Researcher: The target is a DNA-binding protein from Micromonosporaceae, with this sequence: MAAKVIRLMGAHEIRIRLGGVSRQRAYQITSRADFPKEVADLAQGKVWLTEDVEAWMKAHRRDEAEDGV

The starting design is an antibody Fv: VH: EVQLVQSGAEVKKPGESLKISCKGSGYRFTKSDVGWVRQMPGKGLEWMGIIEPKNSKTRYSPSFQGQVTISADKSITTAYLQWSSLKASDTAMYYCARLRLTPFKVHLHWGQGTLVTVSS VL: DIVMTQTPLSSPVTLGQPASISCRSSQSVVDEKNVTELYWLQQRPGQPPRLLIYEVTQRASGVPDRFSGSGAGTDFTLKISRVEAEDVGVYYCMQLGKHPFTFGGGTKVEIK

Folding the sequences together gives this model.
């Protein structure tokens, strides 16, 4: 079995993925009750699994695309 | 493009019934809520109530509970506001509003308004 | 019900000067998703309302950057950095955090 790299995102990675939003805006979004639960809460900030964040993004972006039809 | 087209202006007498409509297009009707907002002449905006067309669940503001009926027909993508017995104090502009909240965007679109005049 | 109190009632402004509108909620407007559901609407004379700001600070599509929102807790502010003639109208704050949804009383912005 090939070695699996665990992909993680901190606040900076999330800001980029959201389209370069401010730190405050990213904090608001990641503080939503439906945002994925962090896997770690370090002194530098919270850390999420990339796959969880991507699934959340895909779910909400698909909903918006359906509105555009 | 998203559009909410309301039925035309109404001139009524007290005691008459009325049902006005709001037809949505350019979006998936059942993925959004529809609200009704009253604006009395020269006054501000008031939420009357809101309906989820998917399941017909309605919520009324307390001062409108029992005073109006909000309904929807998802087969024709239309929401309704109706009175069984109009009063002169129901004279106002009535707006429908499409509402859907997502993490990235708020969809809040307004109909053109329906002027209801109730005079003795 | 959450009471939304706006001040001032009327804001006459010289063209090109700033305007500032305050909105205070009687209780928290944070919803079950932990989102602060505070909105600003513009209603130009004879027109339906228009969304300006959602979630306290976010400008809606097509809204010029001279409009900005701020606030925390129960105190919120809409600012227009340089008022233009097209900005004449009535501005409402609105909360969608808790049913029933409620509006502020409105603030009329006009050119003096």

How does it sit on the target?

Modeller: Every complex here is modelled, and every binding outcome is a prediction rather than a measurement. Numbering runs sequentially along each chain.

In CDR-H3, heavy Phe104 nestles among target Leu18, Trp56, Met57, His60, Arg61 and Glu64, while heavy Pro103 rests against target Arg32, Trp56 and His60. Heavy Lys31, Arg98 and Arg100 form salt bridges with an acidic target stretch containing Asp63, Glu66 and Asp67. On the light chain, CDR-L1 meets target Ser31 to Ala33, and CDR-L2 meets target Arg25.

Researcher: Does the variant with heavy P103W and K105Y still hold onto the target as well as before?

Modeller: No, it is predicted to hold on far less well. Besides its ring packing, heavy Pro103 makes a backbone hydrogen bond to target Arg25, whereas heavy Lys105 only grazes target Glu64. The variant has no reliable placement. Tryptophan may be too bulky for proline's niche, though either substitution could contribute.

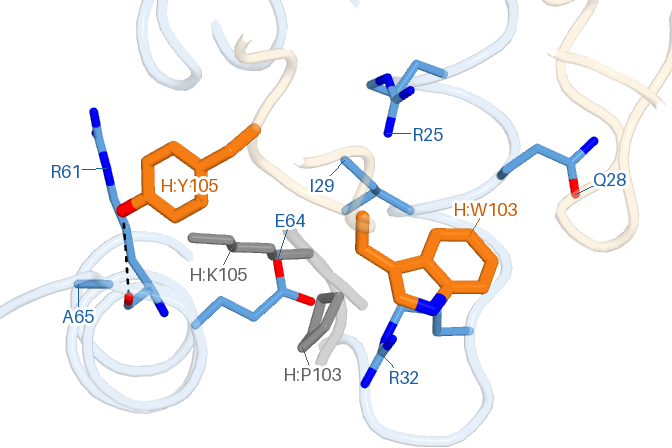
Heavy P103W and K105Y, old side chains gray and new ones orange, with target residues including Arg25, Arg32 and Glu64 in blue. Throughout, dashed lines are the polar contacts of just the one model drawn; some don't hold up in repeat predictions, and the text doesn't count them.

Researcher: Would heavy R28T with H107E be considered affinity-maturing?

Modeller: No, it sharply erodes predicted affinity. Heavy Arg28 skims target Glu66 and Asp67, and heavy His107 also brushes that aspartate. The new contacts are uncertain, but losing a positive charge and adding a negative one plausibly suits this acidic stretch poorly.

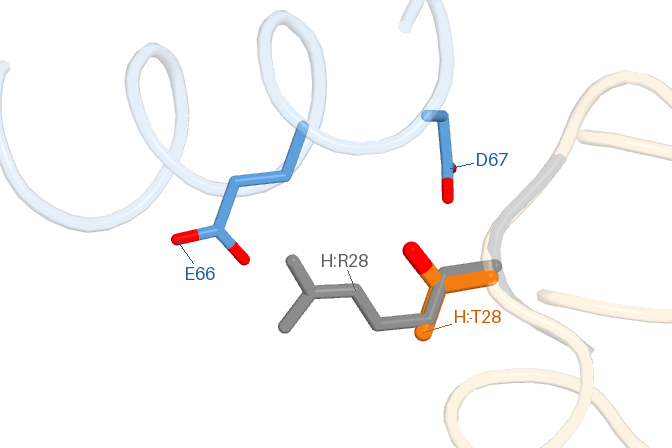
Heavy R28T, laid onto the incumbent's pose, with target Glu66 and Asp67.

Researcher: Judge light V35A, Y54F and T57N together: does binding drop?

Modeller: Yes, predicted binding drops. Light Val35 leans on target Arg32, while light Tyr54 and Thr57 just reach target Arg25 and Gln28, respectively. Alanine may give up useful packing, but no dependable arrangement emerges to confirm that.

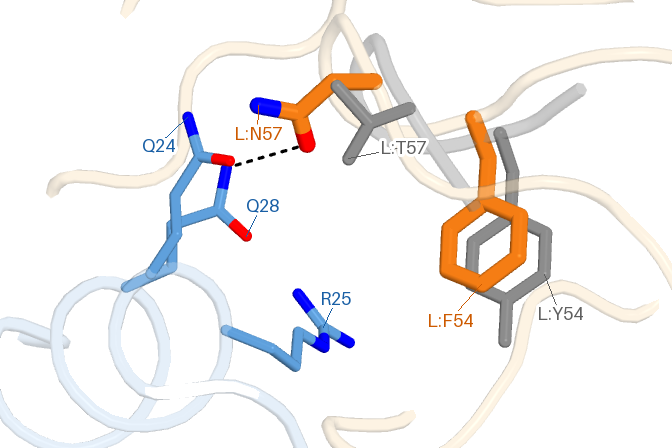
Light T57N and Y54F with target Gln24, Arg25 and Gln28.

Researcher: Do heavy H107T and light K33D compromise recognition of the target?

Modeller: Yes, modelled recognition is severely compromised. Light Lys33 shares a backbone hydrogen bond with target Ala33 but lies near the similarly charged target Arg32, so aspartate looks attractive. Heavy His107 has only a glancing contact with target Asp67. The variant's position is unresolved, and these contacts don't explain the loss.

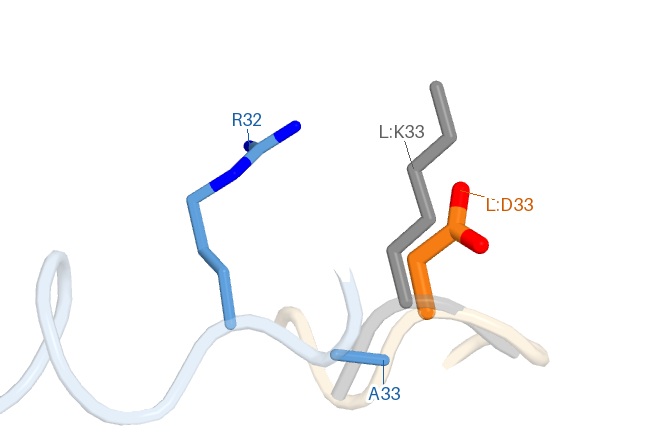
Light K33D, laid onto the incumbent's pose, with target Arg32 and Ala33.

Researcher: In what direction, if any, would light E55Y and T57Q move binding?

Modeller: Upward, by prediction, so this variant replaces the starting design as the incumbent. Light position 55 trades a salt bridge with target Arg25 for a backbone hydrogen bond to target Gln28. Light Gln57 also hydrogen-bonds to that glutamine, which the shorter threonine hardly reaches. Elsewhere, heavy Phe104 gains a backbone hydrogen bond to target Arg25, and heavy Arg100 loses its salt bridge to target Asp63. The added hydrogen bonding may outweigh the lost charge pairs.

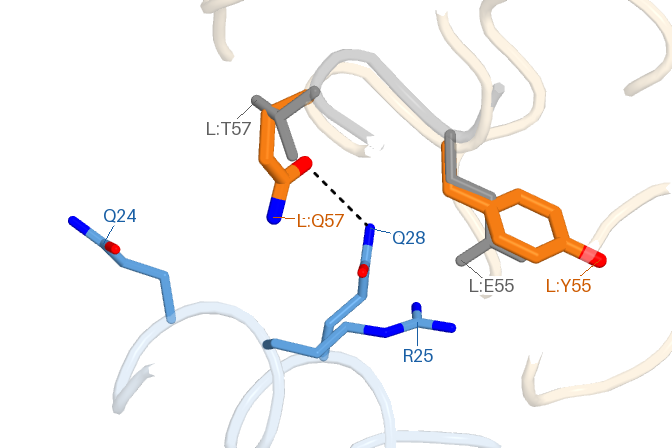
Light E55Y and T57Q with target Gln24, Arg25 and Gln28.

Researcher: Are heavy P103Y and F104Y likely to be harmful to binding?

Modeller: Yes, the predicted harm is large. In the incumbent, both residues lie against target Trp56 and His60, and the phenylalanine also meets nonpolar target Leu18, Ile29 and Met57. The variant cannot be placed with confidence. A hydroxyl could be costly to bury there, and replacing proline could reshape the loop.

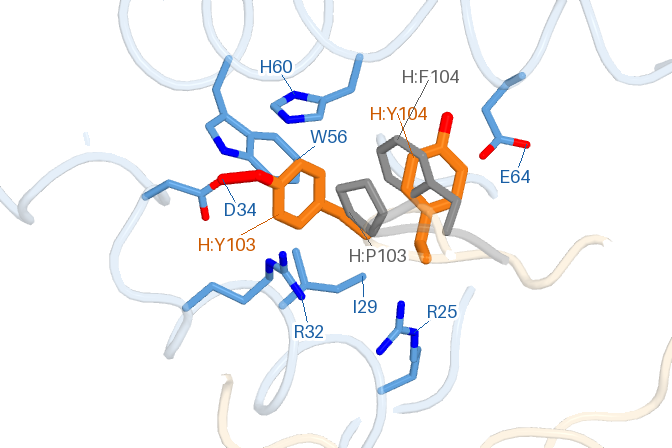
Heavy F104Y and P103Y with target residues including Ile29, Arg32, Trp56 and His60.

Researcher: With heavy P103T and light K33M, does the antibody still hold on as well?

Modeller: No, its computed hold is much weaker, with no settled binding mode. Methionine would remove the charge of light Lys33 near target Arg32 and could in principle keep the backbone bond. Threonine is small, so if heavy position 103 is responsible, proline's shape and rigidity may matter beyond size alone.

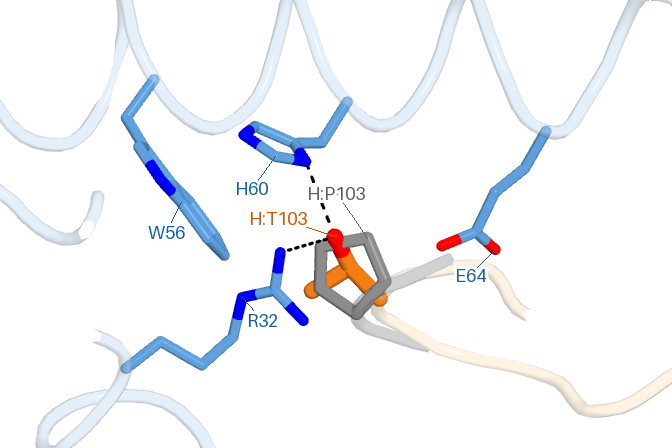
Heavy P103T with target Arg32, Trp56, His60 and Glu64.

Researcher: Would heavy P103V with light N34G and Y55E mature affinity?

Modeller: No, expected affinity erodes badly. Light Asn34 hydrogen-bonds to the backbone of target Ser31, and light Tyr55 has its backbone bond to target Gln28. Glycine removes the asparagine side chain, and valine lacks the proline ring that rests on target Trp56. Either could hurt, but the new contacts are unknown.

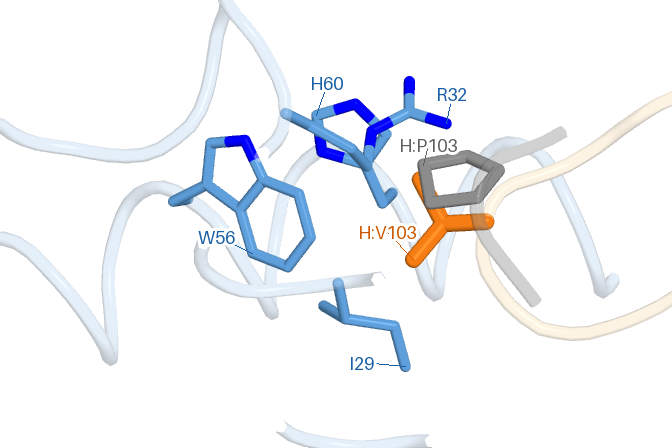
Heavy P103V with target Ile29, Arg32, Trp56 and His60.

Researcher: Judge heavy R100H with P103M: does binding drop?

Modeller: Yes, it drops steeply in the prediction. Heavy Arg100 hydrogen-bonds to the backbone of target Asp63 and pairs with target Asp67. The variant yields no trustworthy geometry, but a shorter, mostly neutral histidine probably cannot do both jobs, and flexible methionine would not brace the loop as proline does.

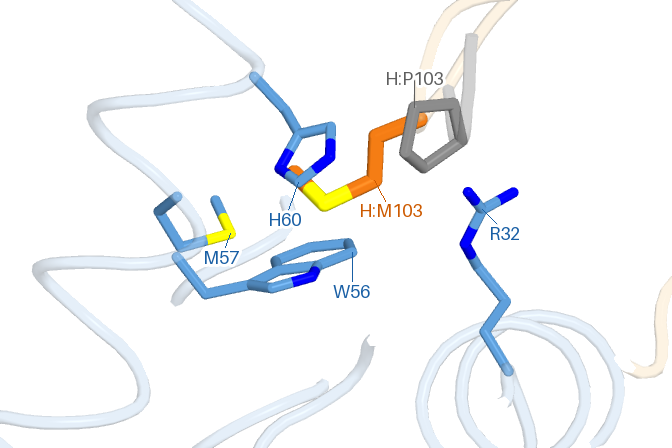
Heavy P103M, laid onto the incumbent's pose, with target Arg32, Trp56, Met57 and His60.

Researcher: Do light N34G, Y55E and Q58E compromise recognition?

Modeller: Yes, predicted recognition suffers greatly. In the incumbent, these positions engage target Ser31, Gln28 and Arg25, respectively; where they sit afterwards is unclear. Acidic residues near target Arg25 seem reasonable, so suspicion falls on light N34G, present in both losing steps that include light Y55E, though neither isolates it.

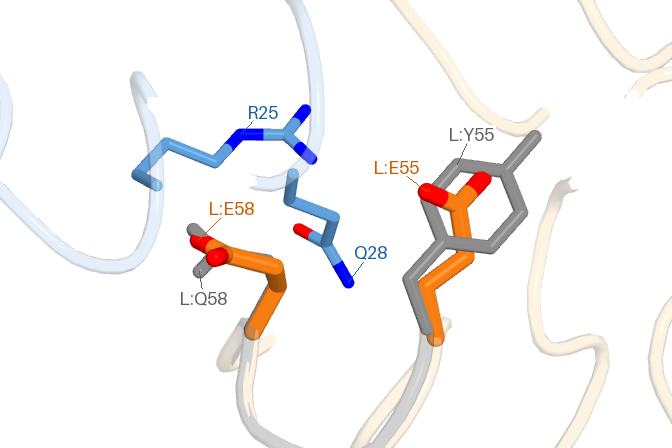
Light Y55E and Q58E, laid onto the incumbent's pose, with target Arg25 and Gln28.

Researcher: Which way, if any, would heavy R28A and F104Y move binding?

Modeller: Far downward, as modelled, with no convincing fit. Heavy Arg28 is only at the fringe of target Glu66 and Asp67, while heavy Phe104 packs extensively around target Trp56. The added hydroxyl is again suspect, although the lost positive charge may also count.

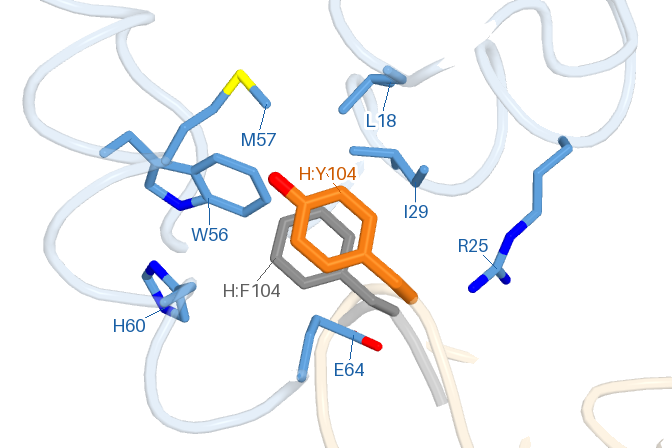
Heavy F104Y with target residues including Leu18, Ile29, Trp56 and Met57.

Researcher: Are light Y55R and Q58P likely to be harmful?

Modeller: Yes, they are expected to be very harmful. Light Tyr55 bonds to target Gln28, and light Gln58 lies against target Arg25. The new arrangement is uncertain, but arginine may repel target Arg25, and proline may distort CDR-L2.

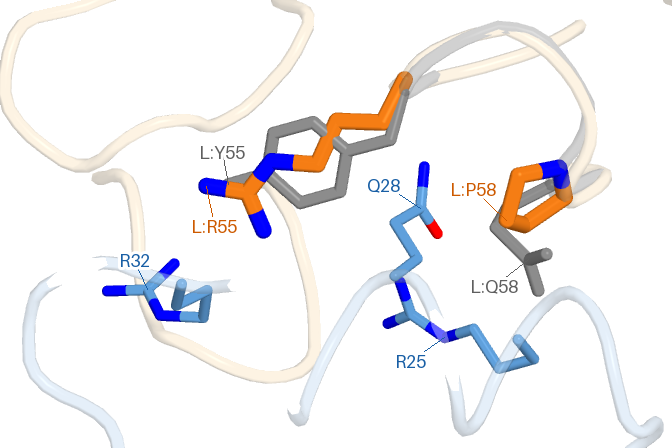
Light Y55R and Q58P, laid onto the incumbent's pose, with target Arg25, Gln28 and Arg32.

Researcher: Does the variant with heavy L101K and light K33L and Y55E still hold on as well?

Modeller: Yes, and it is predicted to hold even better, becoming the incumbent. Light Leu33 keeps the backbone bond to target Ala33, removes the like charge beside target Arg32 and adds packing against target Asp34. Light Glu55 recovers the salt bridge to target Arg25 while retaining the backbone bond to target Gln28, so that bond does not need tyrosine. Heavy position 101 makes no lasting target contact before or after. The light substitutions offer the likelier explanation, but their shares cannot be separated.

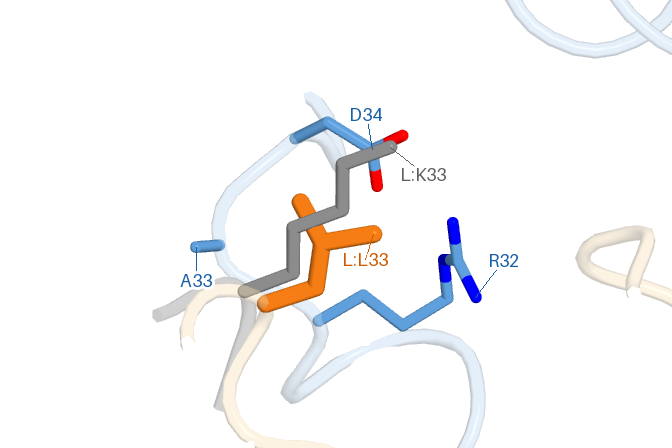
Light K33L with target Arg32, Ala33 and Asp34.

Researcher: Would heavy R28I with P103L count as affinity-maturing?

Modeller: No, it greatly erodes computed affinity. Heavy Ile28 stays peripheral. Heavy Leu103 keeps proline's contacts and adds target Ile29, and heavy Arg100 regains its salt bridge to target Asp63. However, heavy Phe104 loses its packing against target Leu18 and Trp56 and its backbone bond to target Arg25. Leucine may be gaining contact at its neighbour's expense.

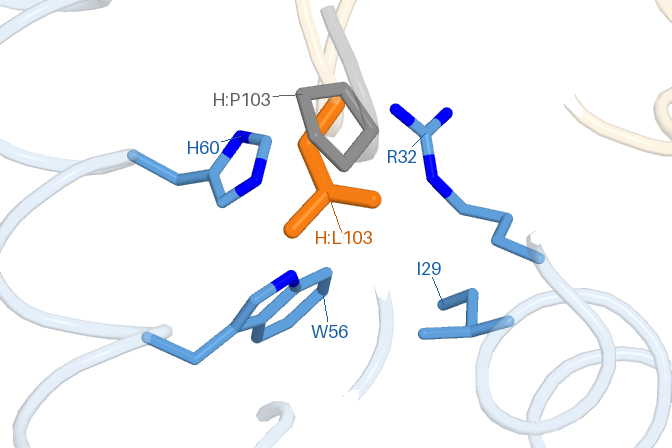
Heavy P103L with target Ile29, Arg32, Trp56 and His60.

Researcher: Judge heavy V106T with H107R: does binding drop?

Modeller: No, predicted binding climbs, and both substitutions are kept. Where histidine merely brushes target Asp67, heavy Arg107 presses against it and forms salt bridges with it and target Glu64. Heavy position 106 has no persistent contact either way. A long, positive side chain reaching the acidic stretch is the probable reason, though threonine could help indirectly.

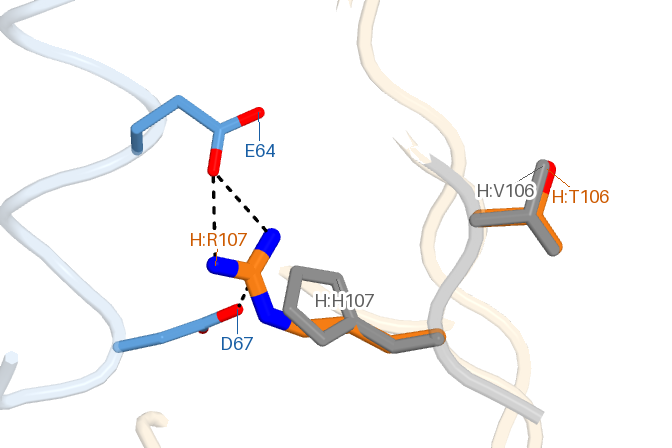
Heavy H107R and V106T with target Glu64 and Asp67.

Researcher: Which design is best overall?

Modeller: This incumbent, which has a confidently modelled interface and is predicted to bind far better than the start. It carries heavy L101K, V106T and H107R with light K33L and T57Q: VH: EVQLVQSGAEVKKPGESLKISCKGSGYRFTKSDVGWVRQMPGKGLEWMGIIEPKNSKTRYSPSFQGQVTISADKSITTAYLQWSSLKASDTAMYYCARLRKTPFKTRLHWGQGTLVTVSS VL: DIVMTQTPLSSPVTLGQPASISCRSSQSVVDELNVTELYWLQQRPGQPPRLLIYEVQQRASGVPDRFSGSGAGTDFTLKISRVEAEDVGVYYCMQLGKHPFTFGGGTKVEIK

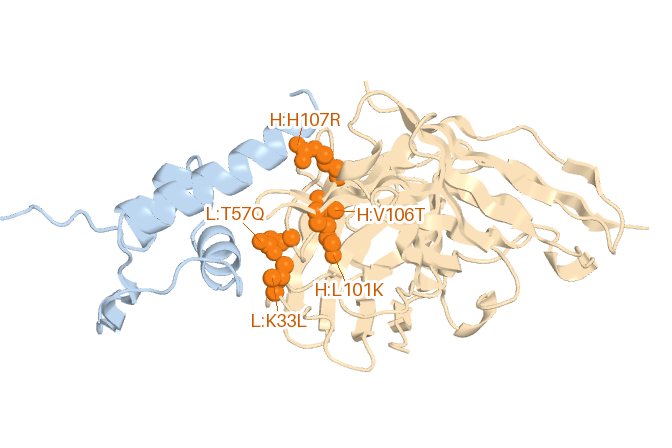
The final complex, target pale blue and binder pale orange, with side chains that differ from the start as orange spheres.

Researcher: What does this target want from a binder?

Modeller: The predictions favor heavy Pro103 and Phe104 against the patch around target Trp56 and His60. For the target's acidic stretch, they favor positive side chains at heavy 31, 98, 100 and 107, with heavy Thr102 hydrogen-bonding to target Glu64.

On the light chain, they favor nonpolar Leu33 and Val35 along the target's Arg32 to Asp34 loop, and amides at light 34 and 57 to bond with target Ser31 and Gln28. Target Arg25 is met by acidic light Glu55 and by packing from light Gln58.

They disfavor replacing heavy Pro103, adding a hydroxyl to heavy Phe104, reducing light Asn34 to glycine, and facing target charges with like charges. Because every step combines substitutions, these preferences for single positions remain inferences.